Fitting a helical minibinder to the loops of a cupin

A methionine, flanked by a phenylalanine and a tryptophan, lay at the center of the binding site on the target, a Cupin type-2 domain-containing protein. A 91-residue minibinder rested two helices against this loop and its neighbors. All structures and binding effects described here were predicted from computer-generated interfaces, and none was measured.

Target sequence: MSSNHSAAPAARGQSQSIDLIGKISQIDGHWQPRVVAEMNDYQFKVVKVEGDFMWHRHTETDETFIVLEGELHIDVRGGPSGDGTIVLRAGQMGVVPKGVEHRPRASGEVKMLLIEPRGVVNTGDGPSSERTVENDQWI

Starting binder sequence: DDLFGLDDDTPEGKKLKELKKMANNLKWQAKPLAGAVPYLKEALKELQAKAKSGEATEKDVAYFIESITDFVNFFASYLKDAVDFIKLFAS

A model of the two together, with the target as the first chain:
Amino acid sequence: MSSNHSAAPAARGQSQSIDLIGKISQIDGHWQPRVVAEMNDYQFKVVKVEGDFMWHRHTETDETFIVLEGELHIDVRGGPSGDGTIVLRAGQMGVVPKGVEHRPRASGEVKMLLIEPRGVVNTGDGPSSERTVENDQWI
Amino acid sequence: DDLFGLDDDTPEGKKLKELKKMANNLKWQAKPLAGAVPYLKEALKELQAKAKSGEATEKDVAYFIESITDFVNFFASYLKDAVDFIKLFAS
Repeated sequence: MSSNHSAAPAARGQSQSIDLIGKISQIDGHWQPRVVAEMNDYQFKVVKVEGDFMWHRHTETDETFIVLEGELHIDVRGGPSGDGTIVLRAGQMGVVPKGVEHRPRASGEVKMLLIEPRGVVNTGDGPSSERTVENDQWI
Repeated sequence: DDLFGLDDDTPEGKKLKELKKMANNLKWQAKPLAGAVPYLKEALKELQAKAKSGEATEKDVAYFIESITDFVNFFASYLKDAVDFIKLFAS
């Protein structure tokens, strides 16, 4: 395989099995999502995180968190159900609906899978064409 | 791959590898910082509208203050990492 084969590989065809934890082990930093697969307009991104992220929201899109290792806390505010914290341990998932302010945080390292539409950035929406080209980093 | 002919096992290669890792980390930190500006501008706009209509609460103000505080802390961490990069580059 070419050493510079980081562009969208044969993700449009039938994939082989994808070792999510193995892919995460190749990421050298926290809060650096990598796309591992696409399905229609959705991307499957793996990431490892530690510490607190900033409060943000996605005006037009829902975001799904699936924890593979560790324990993630997602603080939520200003939603229709009021304030709270979604606590996700390995094997658990949660959905933050569009427009809901949230702040993911992790006291220890968390390895997780994110599912969201193509073109979404961590802190909100931006010009879709610019985000699509420069925000995707496959692994 | 061997970029610029440097071997990762040499001191010069190890320094270059660390500098590339730090630069990549700065790039990924910069993305949420850049995205946070329009979020904060919109959040402020919403708070101002509520204040004008008499609907703003202490909780609305606290939410905005917390968002600004998070941004400032994240930005300070980014600046610290940028200084560390410059220090290693110059060493």

Each design added several substitutions to the current lead, the best binder up to that point, beginning with the starting sequence.

The first design, E42D+E46L+Y63W+E66K, was predicted to be a far worse binder than the current lead. Binder E46 had formed a salt bridge with target R57, and binder E66 with target R77 and R103. The variant could not be placed reliably, plausibly because it removed acids facing these arginines and introduced a repelling lysine.

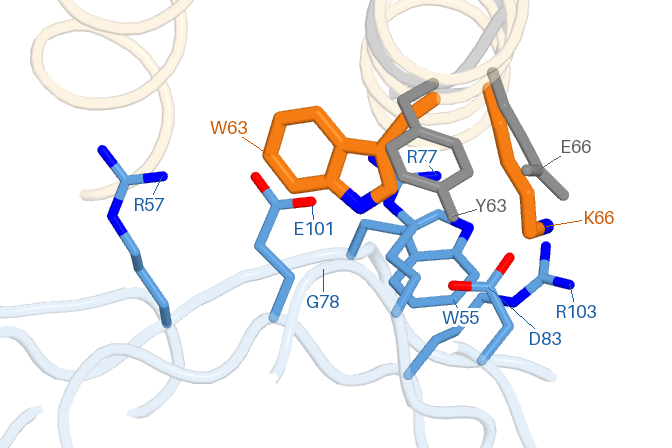
Y63W and E66K are overlaid on the earlier pose near target W55, R77, D83 and R103, with old side chains gray, new ones orange and target residues blue. Dashes in these pictures mark polar contacts in a single prediction; the text counts only contacts that most of the models share.

Y39H+E46F+Y63H+F71Y was compared with the current lead, and its predicted binding was much worse. Binder Y39, on the first helix, had rested against target W55, H56, R57 and E101, hydrogen-bonding to the glutamate. No dependable arrangement emerged. The shorter histidine may have failed to span this patch, while phenylalanine at 46 could not pair with target R57 by charge.

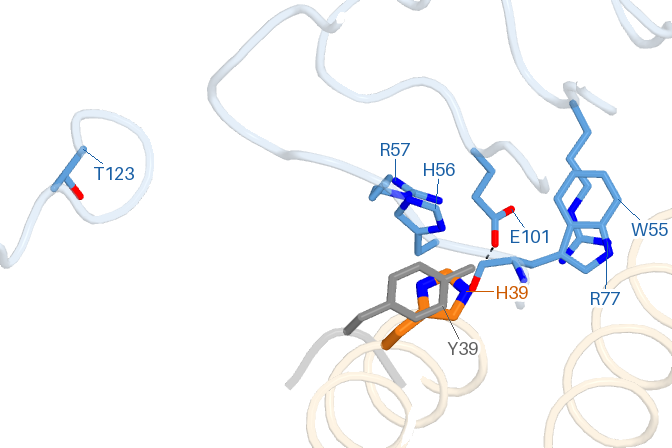
Y39H is shown with target W55, H56, R57 and E101.

Built from the current lead, G35S+Y39N+E46W was expected to be much the weaker binder. Binder G35 had no stable partner, but the other substitutions again removed the ring and the acid beside target R57. Those losses could explain why the binder found no clear position.

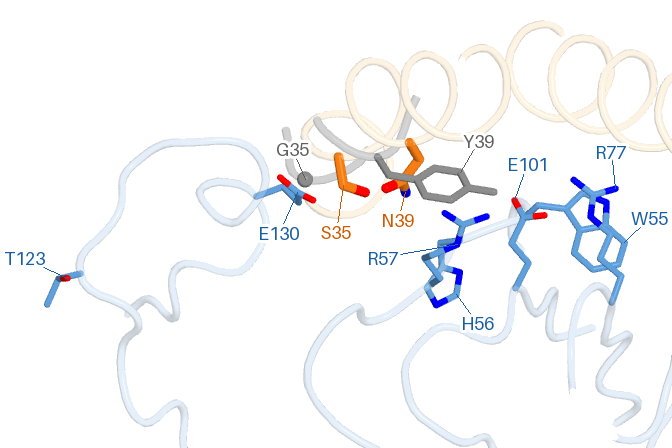
Y39N and G35S are shown with target W55, R57, E101 and T123.

K31R+E42N+E66V was predicted to impair binding severely. Binder V66 only grazed target W55 and R103, lacking the carboxylate that had supplied a hydrogen bond and salt bridges. Nearby, binder Y63 and S67 lost hydrogen bonds to target R77, suggesting that the glutamate had helped hold that arginine in place. Binder R31 also gave up the lysine's bond to the backbone of target E134.

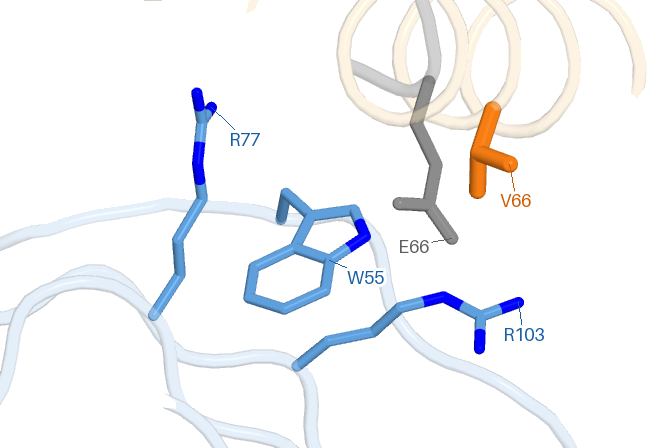
E66V is shown with target W55, R77 and R103.

A binder carrying N24T+P32F+G35S+A36Q was predicted to underperform the current lead. Binder F32 and Q36 kept their predecessors' packing and reached target H56, but the binder shifted. Its Y39 left target W55, H56 and the bond to E101 for target H58 and T59, and its T24 lacked the old hydrogen bond to target Q32. The added bulk may have displaced the first helix.

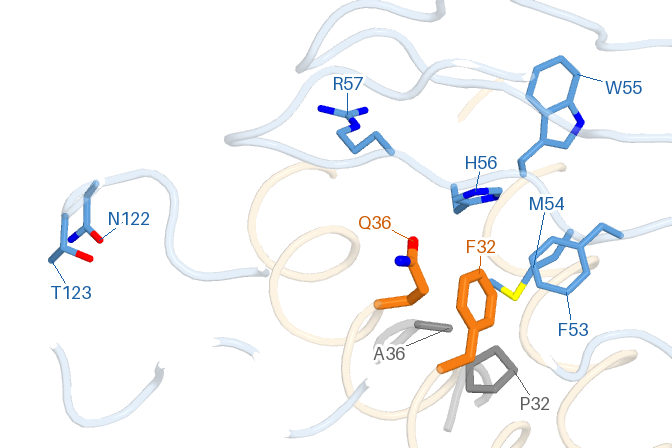
P32F and A36Q are shown with target F53, M54 and H56.

The design K21E+L33E+E46G+E66W was expected to be a far worse binder, and its placement was uncertain. Binder K21 had lain against target D28, where a glutamate would risk repulsion. The acids at binder positions 46 and 66 were also gone, so poor charge matching was a reasonable explanation.

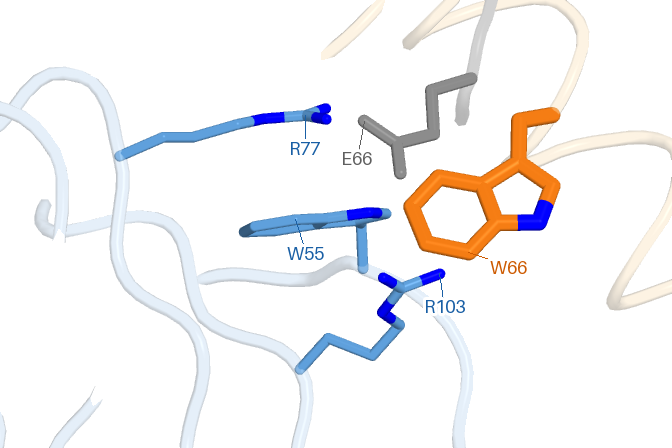
E66W is overlaid on the earlier pose near target W55, R77 and R103.

When D1E+Y63H+F71E was weighed against the current lead, its computed binding was much poorer. Binder D1 had no lasting target contact, whereas binder F71, on the second helix, had pressed against target M54. No reliable complex resulted, perhaps because a charged glutamate is costly to bury beside a nonpolar methionine.

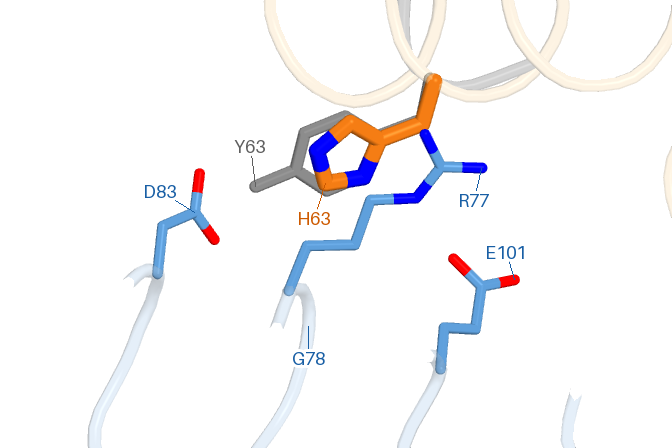
Y63H is overlaid on the earlier pose near target R77 and D83.

Derived from the current lead, D1E+Y39I+F74H was modelled as the weaker binder. Of the tyrosine's partners, binder I39 kept only target R57, having neither a broad ring nor a hydroxyl. Binder H74 stayed on target M54 but traded packing against target F53 for a hydrogen bond to the backbone of target D52. That bond and some new packing elsewhere apparently did not repay the losses.

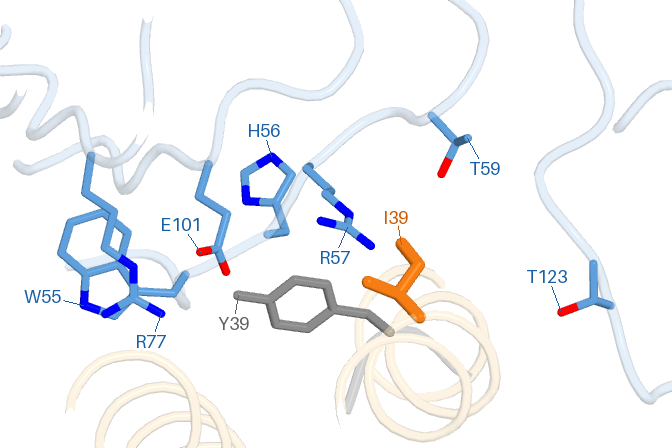
Y39I is shown with target W55, H56, R57 and E101.

N24S+N25W+S67W+F74Y was expected to weaken binding greatly. Binder N24 and N25 had hydrogen-bonded to target Q32, and binder S67 to target R77. Tryptophans may have crowded these polar sites, while the tyrosine brought a hydroxyl toward target F53 and M54. Without a trustworthy structure, the effects could not be separated.

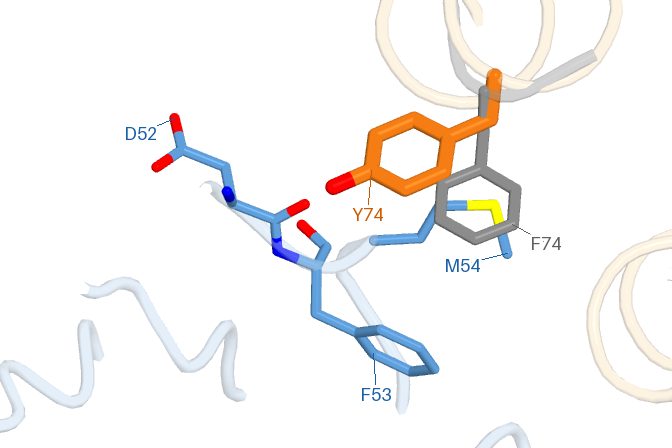
F74Y is overlaid on the earlier pose near target D52, F53 and M54.

With Y63F+D70N+F71L+F74I, the binder was predicted to fall far short of the current lead, and it had no settled position. Binder F71 and F74 had both covered target M54, and smaller aliphatic groups may have fitted it less closely. The design also removed a hydroxyl near target D83 and a charge paired with target R103.

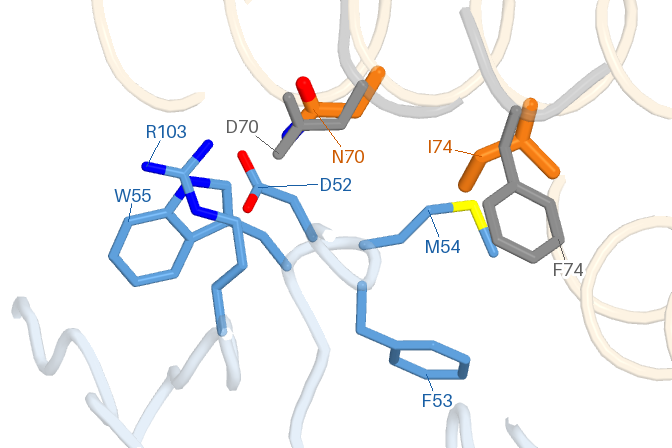
D70N and F74I are overlaid on the earlier pose near target F53, M54, W55 and R103.

The design W28Q+P32N+D70W+F71Y was modelled as a worse binder. Binder W70 packed against target F53, M54 and T123 in place of the aspartate's polar bonds. In the shifted complex, binder N32 left target F53 and M54, binder Y71 had no stable partner, and binder Q28 missed target Q137. The new packing seemed to come at the expense of the surrounding fit.

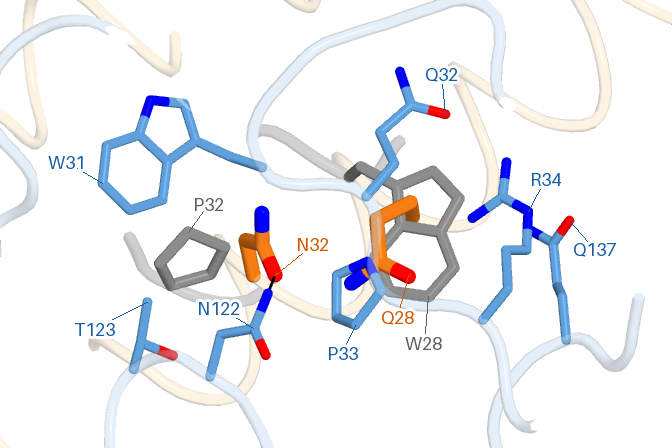
W28Q and P32N are shown with target Q32, P33, T123 and Q137.

K31M+P32Y+Y63H was compared with the current lead, still the starting sequence, and its predicted binding was better. Binder P32 had touched target F53 and M54. The tyrosine kept target F53, packed against target W31 and hydrogen-bonded to its backbone, a plausible use of both an aromatic ring and a polar tip. Binder M31 exchanged a bond to the backbone of target E134 for packing against target R131 and N135, while binder H63 preserved the hydrogen bonds to target R77 and D83. No substitution could be credited alone, and all three were carried forward in the new lead.

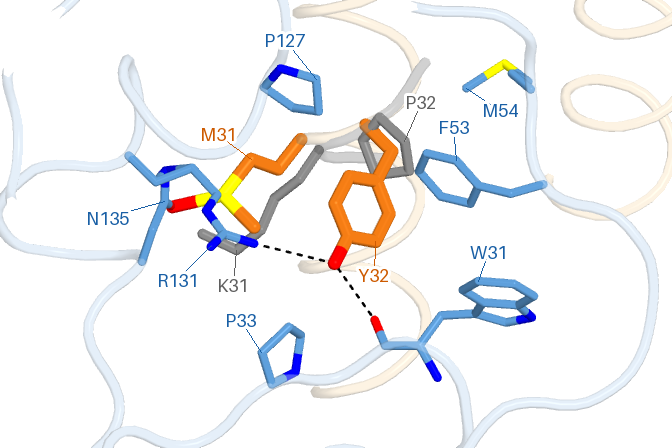
P32Y and K31M are shown with target W31, F53, R131 and N135.

Built from this lead, N25S+K27R+Y39A+E42Y was expected to bind far more weakly. Binder N25, K27 and E42 had only brushed the target, but binder Y39 had packed broadly and hydrogen-bonded to target R77 and E101. Cutting it back to alanine was the likeliest reason that no convincing complex formed.

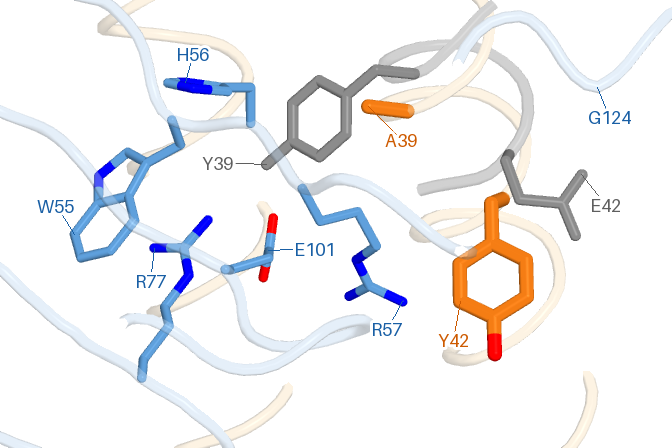
Y39A and E42Y are shown with target W55, R57, R77 and E101.

G35R+E66F+D70K was computed to impair binding severely. Binder E66 and D70 had both formed salt bridges with target R103, and the glutamate also with target R77. Removing both acids while adding positive charges presumably set the binder against this basic patch, although no placement was reliable enough to show it.

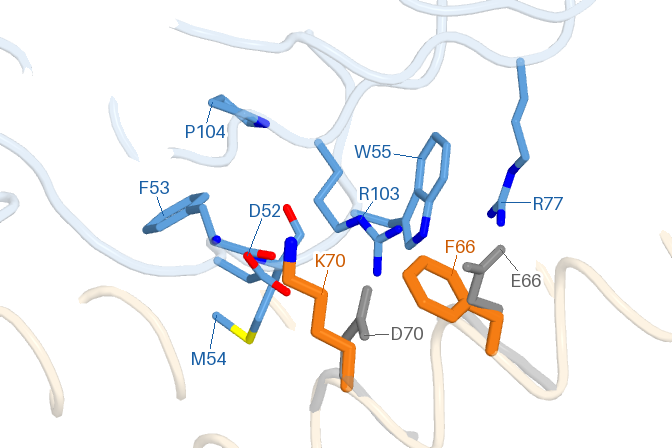
D70K and E66F are overlaid on the earlier pose near target M54, W55, R77 and R103.

A binder carrying M31N+H63W+F74W was predicted to trail the current lead by a wide margin, and its position was unresolved. Tryptophan may have been too large where binder H63 met target R77 and D83, or where binder F74 met target F53 and M54. Asparagine at 31 also offered less packing surface than methionine.

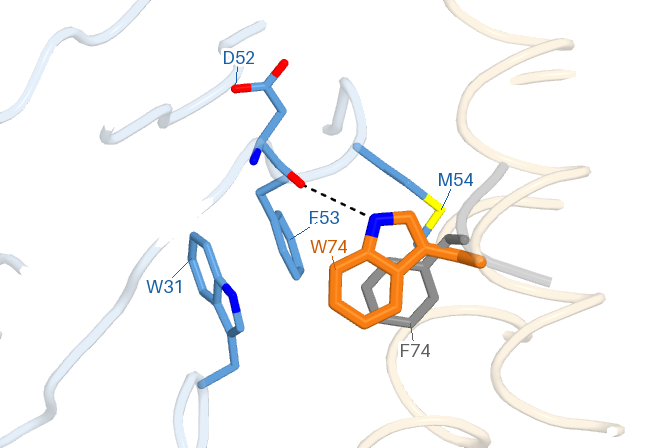
F74W is shown with target W31, D52, F53 and M54.

The design M31Y+Y32Q+K59H was expected to be a far worse binder. Binder Y31 made no stable contact, and binder Q32 lay against target F53 and T123 without the tyrosine's hold on target W31. Binder H59 replaced the salt bridge to target D83 with a backbone hydrogen bond to target R77, which binder H63 lost. Disruption along both helices likely contributed.

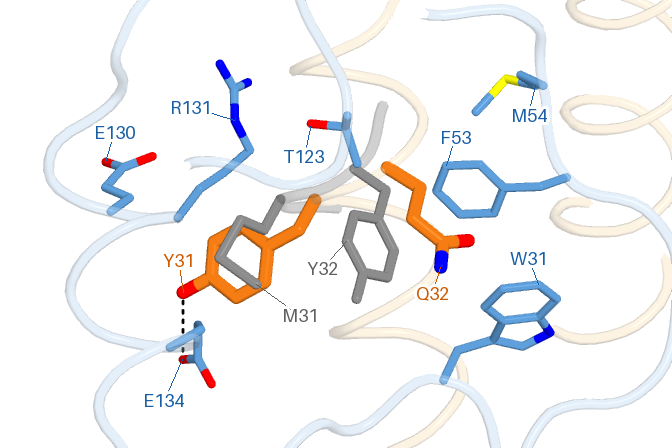
Y32Q and M31Y are shown with target W31, F53, T123 and R131.

When L33M+E46D+K59R was weighed against the current lead, its computed binding was much poorer. Yet binder D46 and R59 kept the salt bridges to target R57 and D83, and binder M33 still skimmed target M54. Farther away, binder N24 lost its bond to target Q32, and binder W28 moved from target Q32 and Q137 toward target W31. The local contacts did not explain so large a decline.

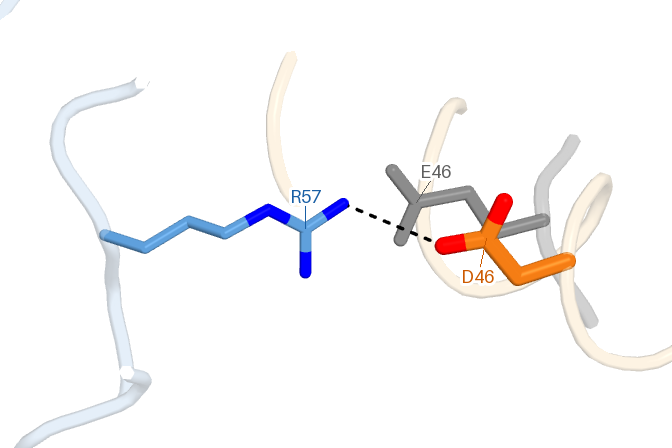
E46D is shown with target R57.

Derived from the current lead, N24E+Y32I+L33Y+G35Y was modelled as much the weaker binder. Binder I32 packed against target F53 and M54, as the original proline had, but gave up target W31. Binder E24 traded hydrogen bonds to target Q32 and Q137 for a salt bridge with target R34, and binder Y35 reached target V121. These gains apparently counted for less than the losses, which included hydrogen bonds from binder Y39 and H63.

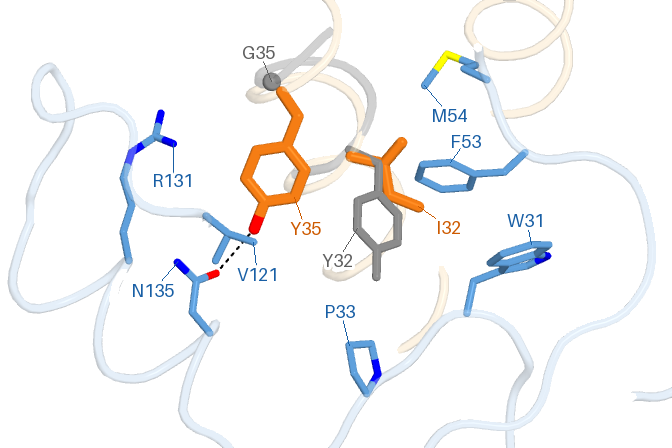
Y32I and G35Y are shown with target W31, F53, M54 and V121.

F4L+I68V+D70S+Y78H was predicted to improve binding, and it became the current lead. Of these binder positions, only 70 touched the target consistently. Serine there kept the packing against target M54 and hydrogen-bonded to the backbone of target W55, but neither it nor binder E66 now formed a salt bridge with target R103. A small neutral side chain may have been easier to bury than aspartate, or the other substitutions may have adjusted the binder's fold. The contacts alone did not account for the gain.

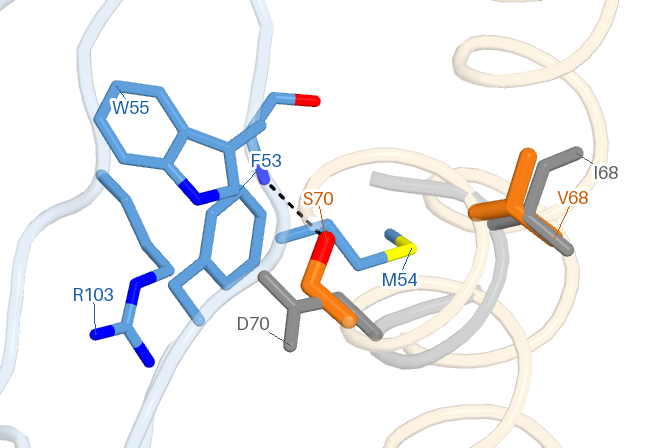
D70S and I68V are shown with target F53, M54, W55 and R103.

This design was the best overall. It carried F4L+K31M+P32Y+Y63H+I68V+D70S+Y78H and was predicted to bind far better than the starting sequence, through a confidently modelled interface.

Final binder sequence: DDLLGLDDDTPEGKKLKELKKMANNLKWQAMYLAGAVPYLKEALKELQAKAKSGEATEKDVAHFIESVTSFVNFFASHLKDAVDFIKLFAS

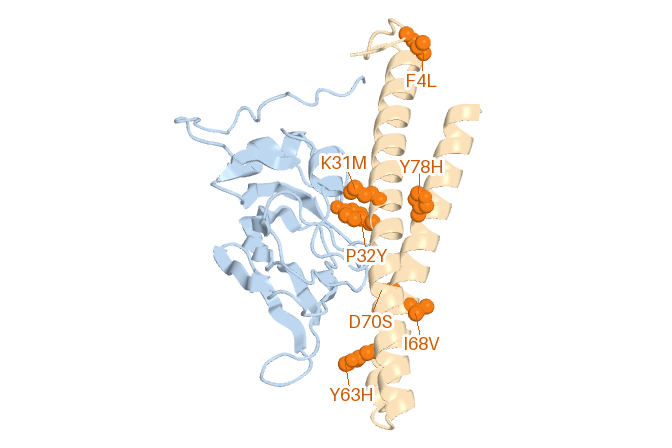
The final complex is shown with the target pale blue, the binder pale orange and side chains that differ from the start as orange spheres.

The predictions favored a binder that enclosed target M54 with A36, S70, F71 and F74, and that set tyrosines on either side: binder Y32 against target W31 and F53, and binder Y39 against target W55, H56, R57 and E101. Around this center, they favored acids at binder 46 and 66 facing target R57 and R77, lysine at 59 facing target D83, and hydrogen-bonding residues at 63 and 67 beside target R77. Binder N24 and W28 held target Q32, and binder M31 lay against target N135. Position 70 did not require a charge, since a small hydroxyl side chain served in the best design.

Because substitutions always came in groups, the cautions applied to patterns more than to single residues. The predictions disfavored every design that replaced binder Y39, E46, E66, F71 or F74, even conservatively, and every design that put tryptophan on the contact face of the second helix. They favored keeping the aromatic center and the acids at 46 and 66 intact over gaining new contacts at their expense.